A valine on one of the target's strands marked the binding site, pairing its backbone with a loop of the nanobody (VHH) binder. The target was the UPF0738 protein AZI98_06620 from Bacillaceae. All structures and outcomes here came from computation, with nothing measured experimentally.

Target sequence: MKKRIKVLAVSKTEGKLLLETEHVHDAGNLAAKGQMLVDSDQFSFIYILDNGEDFFYIDLSSDIWPHLKEAKNEELPVYAKVGEKEILLTQFHEELEFLLENIKGNANYGEEMEKMVESVFY

Starting nanobody: QLQLVESGGGLVQAGGSLRLSCTASGSVSYMGWFRQGPGKEREFVAYINDLRGNTYYADSVKGRFTISRDNAKNTLYLQMNSLKSEDTAVYYCAAGNDIGKRWHVWGKGTRVTVSS

Computed backbone of the complex, before any changes:
């Protein structure tokens, strides 16, 4: 079973970008998996957390993309606050850049997804 | 851009075997095989999900085809055994990074011809 975690707030503090997420029951020992996916139907990127039994998906919806671009340009590490735990999202910028390059100019991701990515990140 | 390169197609007699390969130029979340036979629409054959390692097969190839992946080489394989004339097709490798399992990148295809 996979759980989708909504980002409630984004802040820049202490040289990092912090994604504050909704409460997740049974979040256990979540760790960053260092992998991202696209959700072209919901216009979001997904960062994968893993607790050894289940995957949890941090939903990076299009409304926060300008913050992600800013963090990339400033080379800020990105953290997610899930419950009381702050988790470094490893490989965040590398994974995001890889997905952005795959989407750019590729209508197979859907025309609207392609346009939104180009308008925000390029 | 992510690129997929297939190889291993050829002419084989019915009952024979053939192994297809597909090398990806970068990491992907899932890869799969599709095929298009003469006068037919492109159809699903098999895929493998990198996150969980699950495999899925079309009913027409279950028990005869085996999909596998070497993650260190970013290479997908399709072992095809007990080939039949209806397996004659151009076989396409496909990949994606979308949770909706959209197939965003396609190879050029490799032709498999099964002769009687």

Residues were numbered sequentially along each chain, without an antibody scheme. Every substitution was in the binder, and each variant was compared with the parent sequence, the best design up to that point.

Arg102Ser replaced a residue of CDR3, the binder's third variable loop, that formed a salt bridge with target Asp41. It was predicted to weaken binding and was dropped. No reliable binding mode emerged, perhaps because the short, neutral serine could not replace the charge pair.

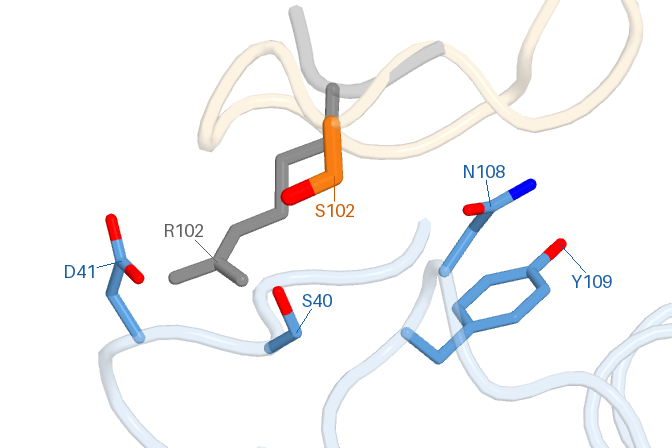
Arg102Ser is shown near target Ser40 and Asp41, with the old side chain gray, the new one orange and target residues blue. Only one of the repeated predictions is pictured each time, with dashes for its possible hydrogen bonds; some don't hold up in repeat predictions, and the text doesn't count them.

Leu51Ile altered a CDR2 residue resting against target Ile48 and Phe55. Computed binding was essentially unchanged, and leucine stayed. Isoleucine touched target Leu37 and Phe55, suggesting that this hydrophobic patch accepted either shape.

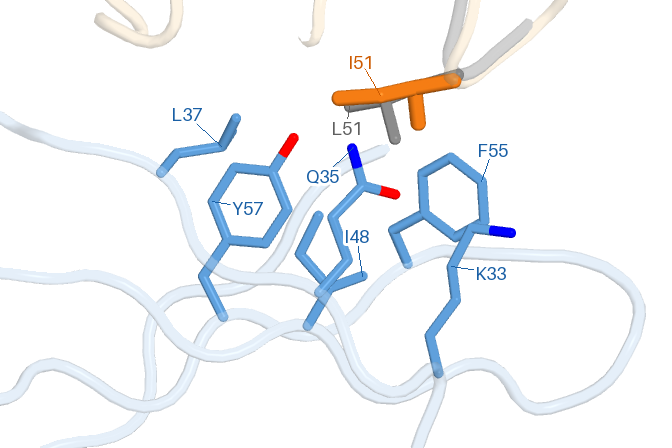
Leu51Ile is shown with target Leu37, Ile48 and Phe55.

Asn97Val changed a CDR3 residue that paired backbones with target Val38 and lay against target Leu99. The substitution was predicted to be severely damaging and was discarded. The binder could not be placed with confidence, hinting that the side chain mattered as well as the backbone.

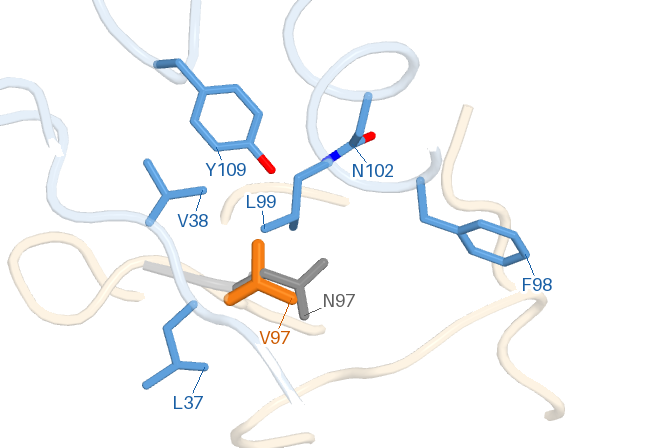
Asn97Val is shown with target Val38, Leu99 and Tyr109.

Ser29Tyr enlarged a CDR1 residue that only grazed target Leu37. Computed binding went up, and the variant became the parent sequence. Tyrosine settled against that leucine, plausibly covering more nonpolar surface, while binder Lys101 gained a hydrogen bond to target Ser40.

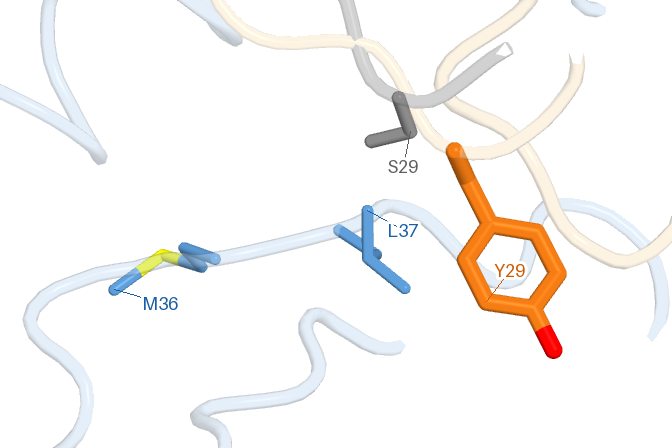
Ser29Tyr is shown beside target Met36 and Leu37.

Tyr29Ala/His104Asn removed the ring on target Leu37 and a CDR3 histidine that leaned on target Asn108 and Tyr109, its backbone hydrogen-bonding to the former. The pair was predicted to weaken binding greatly and was not kept. No dependable complex was obtained, and neither substitution could be blamed individually.

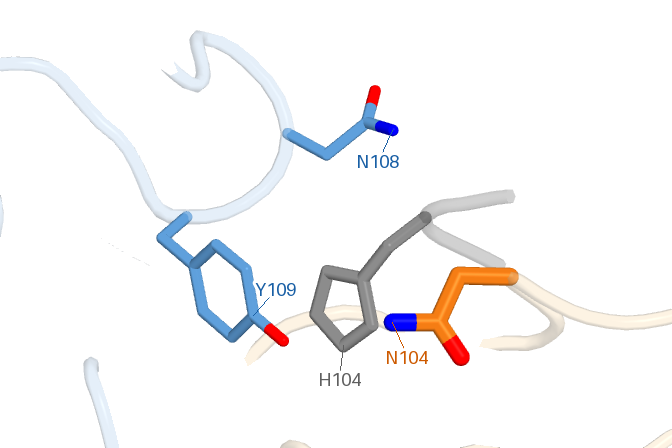
His104Asn is shown with target Asn108 and Tyr109.

In Ile99Val/Gly100Asp, the original isoleucine paired backbones with target Val38 and touched target Asp39, while the glycine brushed target Asp41. Computed binding went down, so the parent sequence stood. Valine preserved those contacts and added target Leu37, but the new aspartate sat near target Asp39 and Asp41, and binder Lys101 lost its bonds to target Ser40 and Asp41. Charge repulsion was a likely cause, though it was not tested separately.

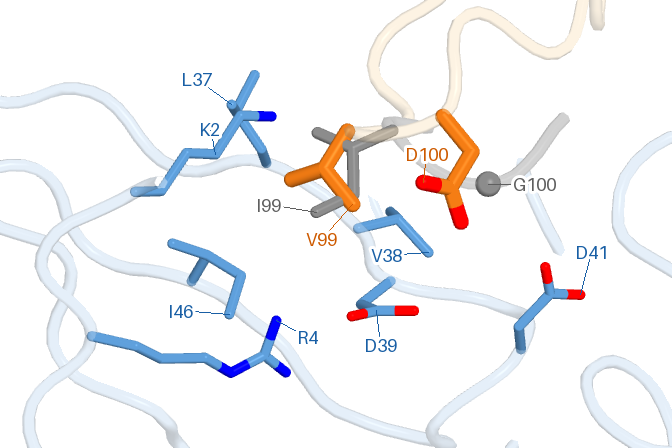
Ile99Val/Gly100Asp is shown with target Leu37, Val38, Asp39 and Asp41.

Asp50His/Asp98Gly replaced two aspartates. The first, in CDR2, scarcely reached target Gln35; the second, in CDR3, lay against target Val38, Ser40 and Tyr109 and hydrogen-bonded to that serine's backbone and side chain. Predicted to be highly damaging, the variant was set aside. It had no convincing bound arrangement, possibly because glycine removed those bonds and loosened the loop, although histidine may have contributed.

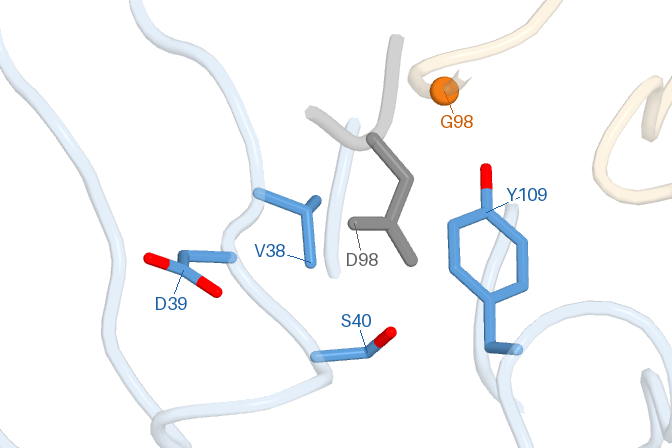
Asp98Gly is overlaid on the earlier design's pose, near target Val38, Ser40 and Tyr109.

Ile99Arg/His104Ile exchanged the isoleucine alongside target Val38 and Asp39 and the histidine against target Asn108 and Tyr109. Computed binding fell sharply, and both were rejected. With no trustworthy model of the complex, the cause remained open, but any attraction between arginine and the target's aspartates was apparently insufficient.

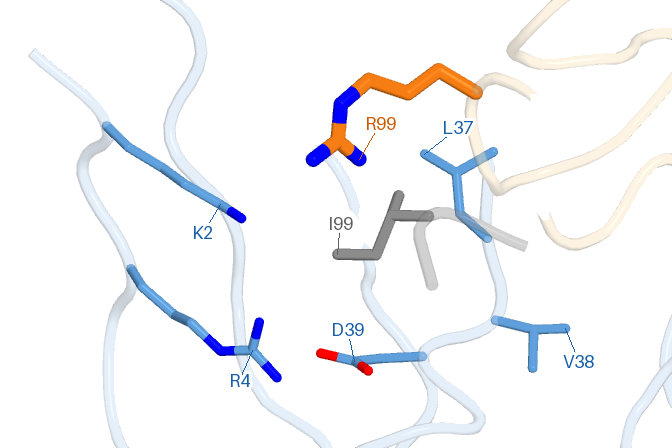
Ile99Arg is overlaid on the earlier design's pose, near target Arg4, Leu37 and Asp39.

Asp98Asn neutralized the residue that hydrogen-bonded to target Ser40 while sitting near the like charge of target Asp39. It was predicted to be damaging, so aspartate remained. Asparagine kept the serine bonds, but binder Asn97 lost contact with target Leu99. A carboxylate may have accepted those hydrogen bonds well enough to outweigh the repulsion.

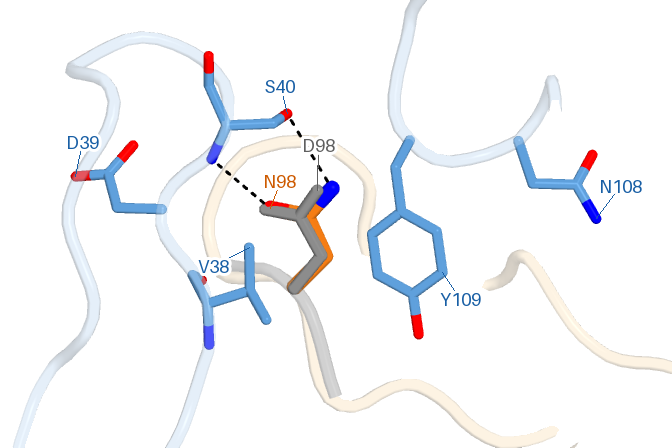
Asp98Asn is shown with target Asp39, Ser40 and Tyr109.

Tyr30Ile/Arg102Lys changed two residues that had no consistent target contact in the parent sequence at this stage. The pair was predicted to strengthen binding substantially and was carried forward. Lysine formed a hydrogen bond with target Ser40 and a salt bridge with target Asp41, while binder Arg52 and Ile99 gained contacts with target Phe55 and Tyr57, respectively. The lysine offered the more visible explanation, but binder Ile30, still without a steady partner, could have helped indirectly.

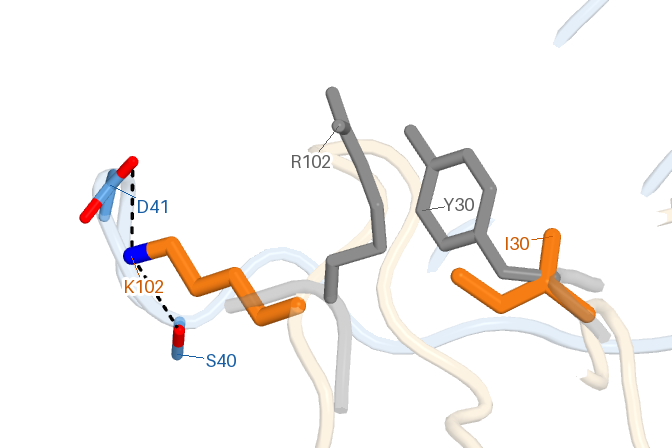
Tyr30Ile/Arg102Lys is shown with target Ser40 and Asp41.

Asn97Val was then made in this new parent sequence, where asparagine still met target Val38 and Leu99. Computed binding dropped steeply, and asparagine was retained. Valine kept the backbone bond and touched target Leu99 and Tyr109, so the contacts did not explain the loss.

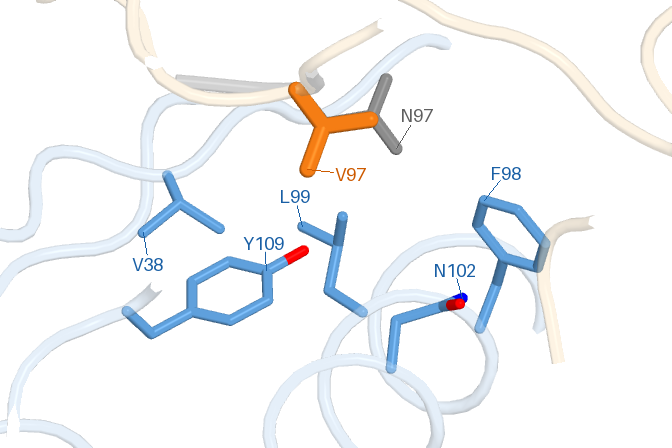
Asn97Val is shown among target Val38, Phe98, Leu99 and Tyr109.

Asn97Asp put a charge at the same position beside target Val38 and Leu99, with little change in shape. It was predicted to be very damaging and went no further. The binder shifted, aspartate only skimmed target Leu37 and Tyr57, and binder Leu51 left target Ile48. Together with the valine results, this suggested a need for asparagine's neutral, polar amide.

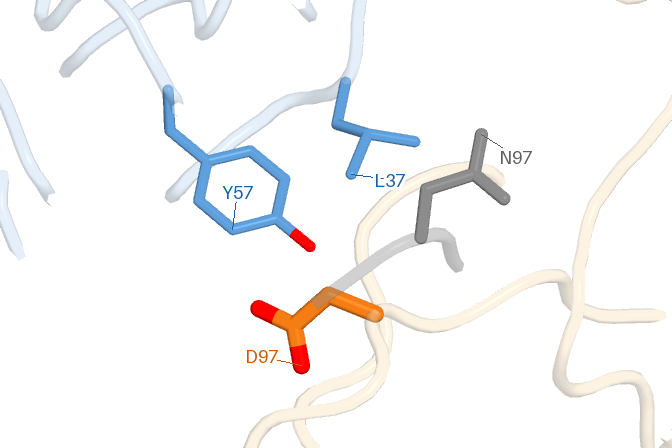
Asn97Asp is shown near target Leu37 and Tyr57, with the old binder superimposed on the new pose.

Tyr29Ser took away the ring resting on target Leu37. The reversal was predicted to be tolerated, with no clear change, and tyrosine stayed. Serine now touched that leucine too, and binder Asn97 gained contacts with target Tyr109 as others were lost elsewhere. The ring's earlier benefit therefore seemed to depend on the surrounding sequence.

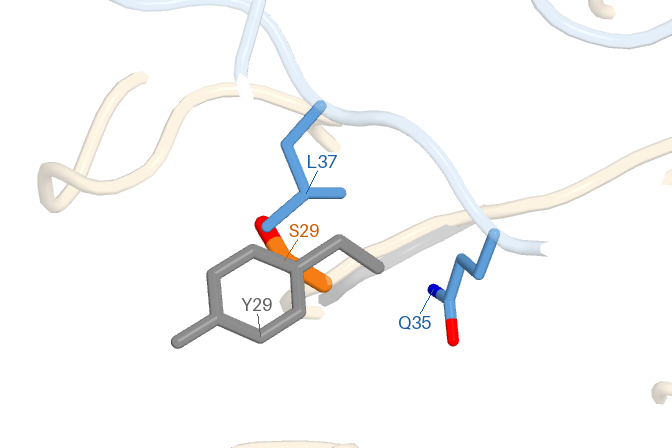
Tyr29Ser is shown with target Gln35 and Leu37.

Lys101Glu reversed the charge of a CDR3 residue that by then had no persistent target partner. It was predicted to be advantageous and joined the parent sequence. Glutamate had no such partner either, leaving the gain unexplained by contacts.

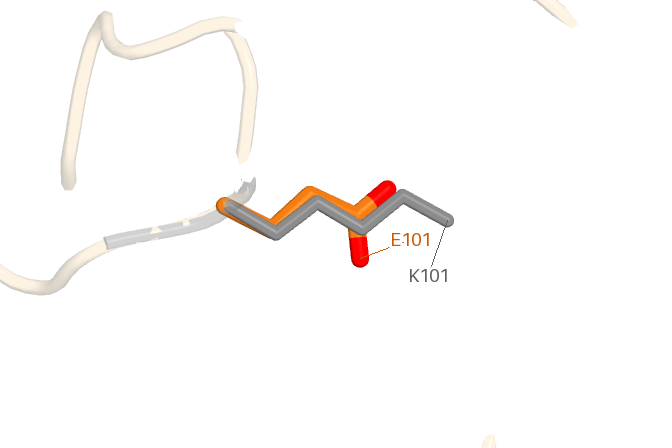
Lys101Glu is shown with no target residue close enough to draw.

Asp50Ile replaced an aspartate that now hydrogen-bonded to target Gln35. Computed binding rose, and the substitution was kept. Isoleucine made no lasting target contact, but binder Ser27 gained a hydrogen bond to the same glutamine, so the benefit may have come from an adjustment of the neighboring loops.

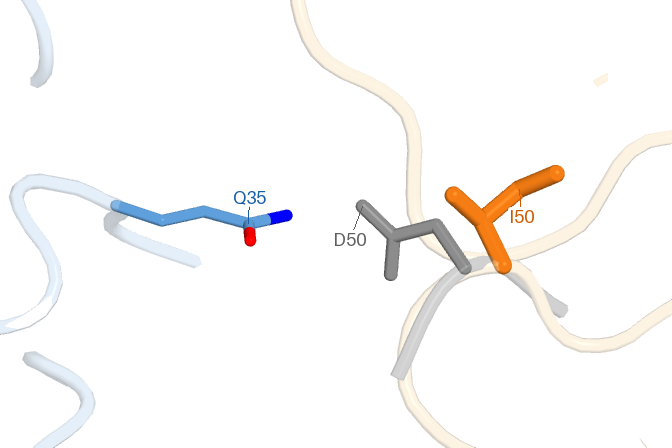
Asp50Ile is shown near target Gln35.

Tyr29Ile/Asp98Arg altered both the tyrosine on target Leu37 and the aspartate bonded to target Ser40. The combination was predicted to weaken binding markedly and was not adopted. Its placement on the target was uncertain. Arginine's bulk and inability to accept the aspartate's hydrogen bonds offered one explanation, though the isoleucine's share was unknown.

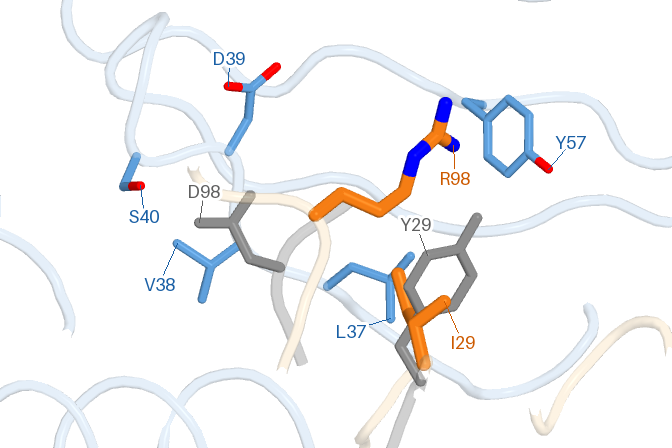
Tyr29Ile/Asp98Arg is overlaid on the earlier design's pose, near target Leu37, Asp39 and Ser40.

The best design overall carried Ser29Tyr/Tyr30Ile/Asp50Ile/Lys101Glu/Arg102Lys. Its interface was modelled with confidence, and its computed binding was far above that of the starting nanobody.

Final sequence: QLQLVESGGGLVQAGGSLRLSCTASGSVYIMGWFRQGPGKEREFVAYINILRGNTYYADSVKGRFTISRDNAKNTLYLQMNSLKSEDTAVYYCAAGNDIGEKWHVWGKGTRVTVSS

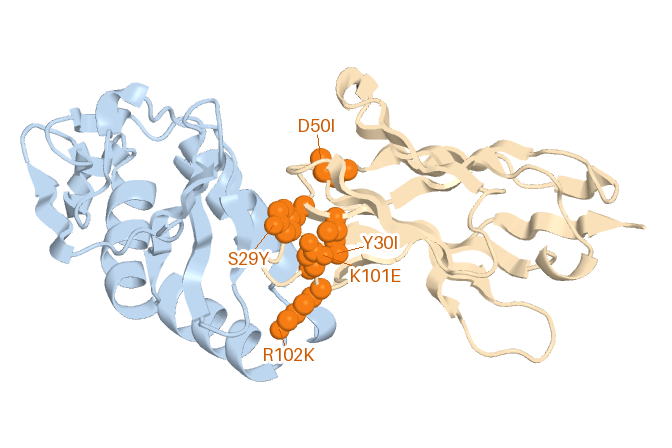
The whole final complex is shown with the target pale blue, the binder pale orange and side chains that differ from the start as orange spheres.

The predictions favored a binder whose CDR3 ran along the target strand, with binder Asn97 and Ile99 pairing backbones with target Val38. Binder position 97 called for a neutral amide beside target Leu99 and Tyr109, and position 98 for an aspartate bonded to target Ser40. The favored design also placed an aliphatic side chain at 99 against target Leu37, Ile46 and Tyr57, a positive lysine at 102 facing target Asp41, and a histidine at 104 against target Tyr109, although 99 and 104 were never varied alone.

Outside that loop, the predictions allowed leucine or isoleucine at binder position 51 against target Phe55, gave tyrosine at 29 a context-dependent advantage, and preferred isoleucine to aspartate at 50. They argued against valine or aspartate at binder position 97, neutralizing 98, removing the positive charge at 102 and, more tentatively, placing an acid at 100 beside target Asp39 and Asp41.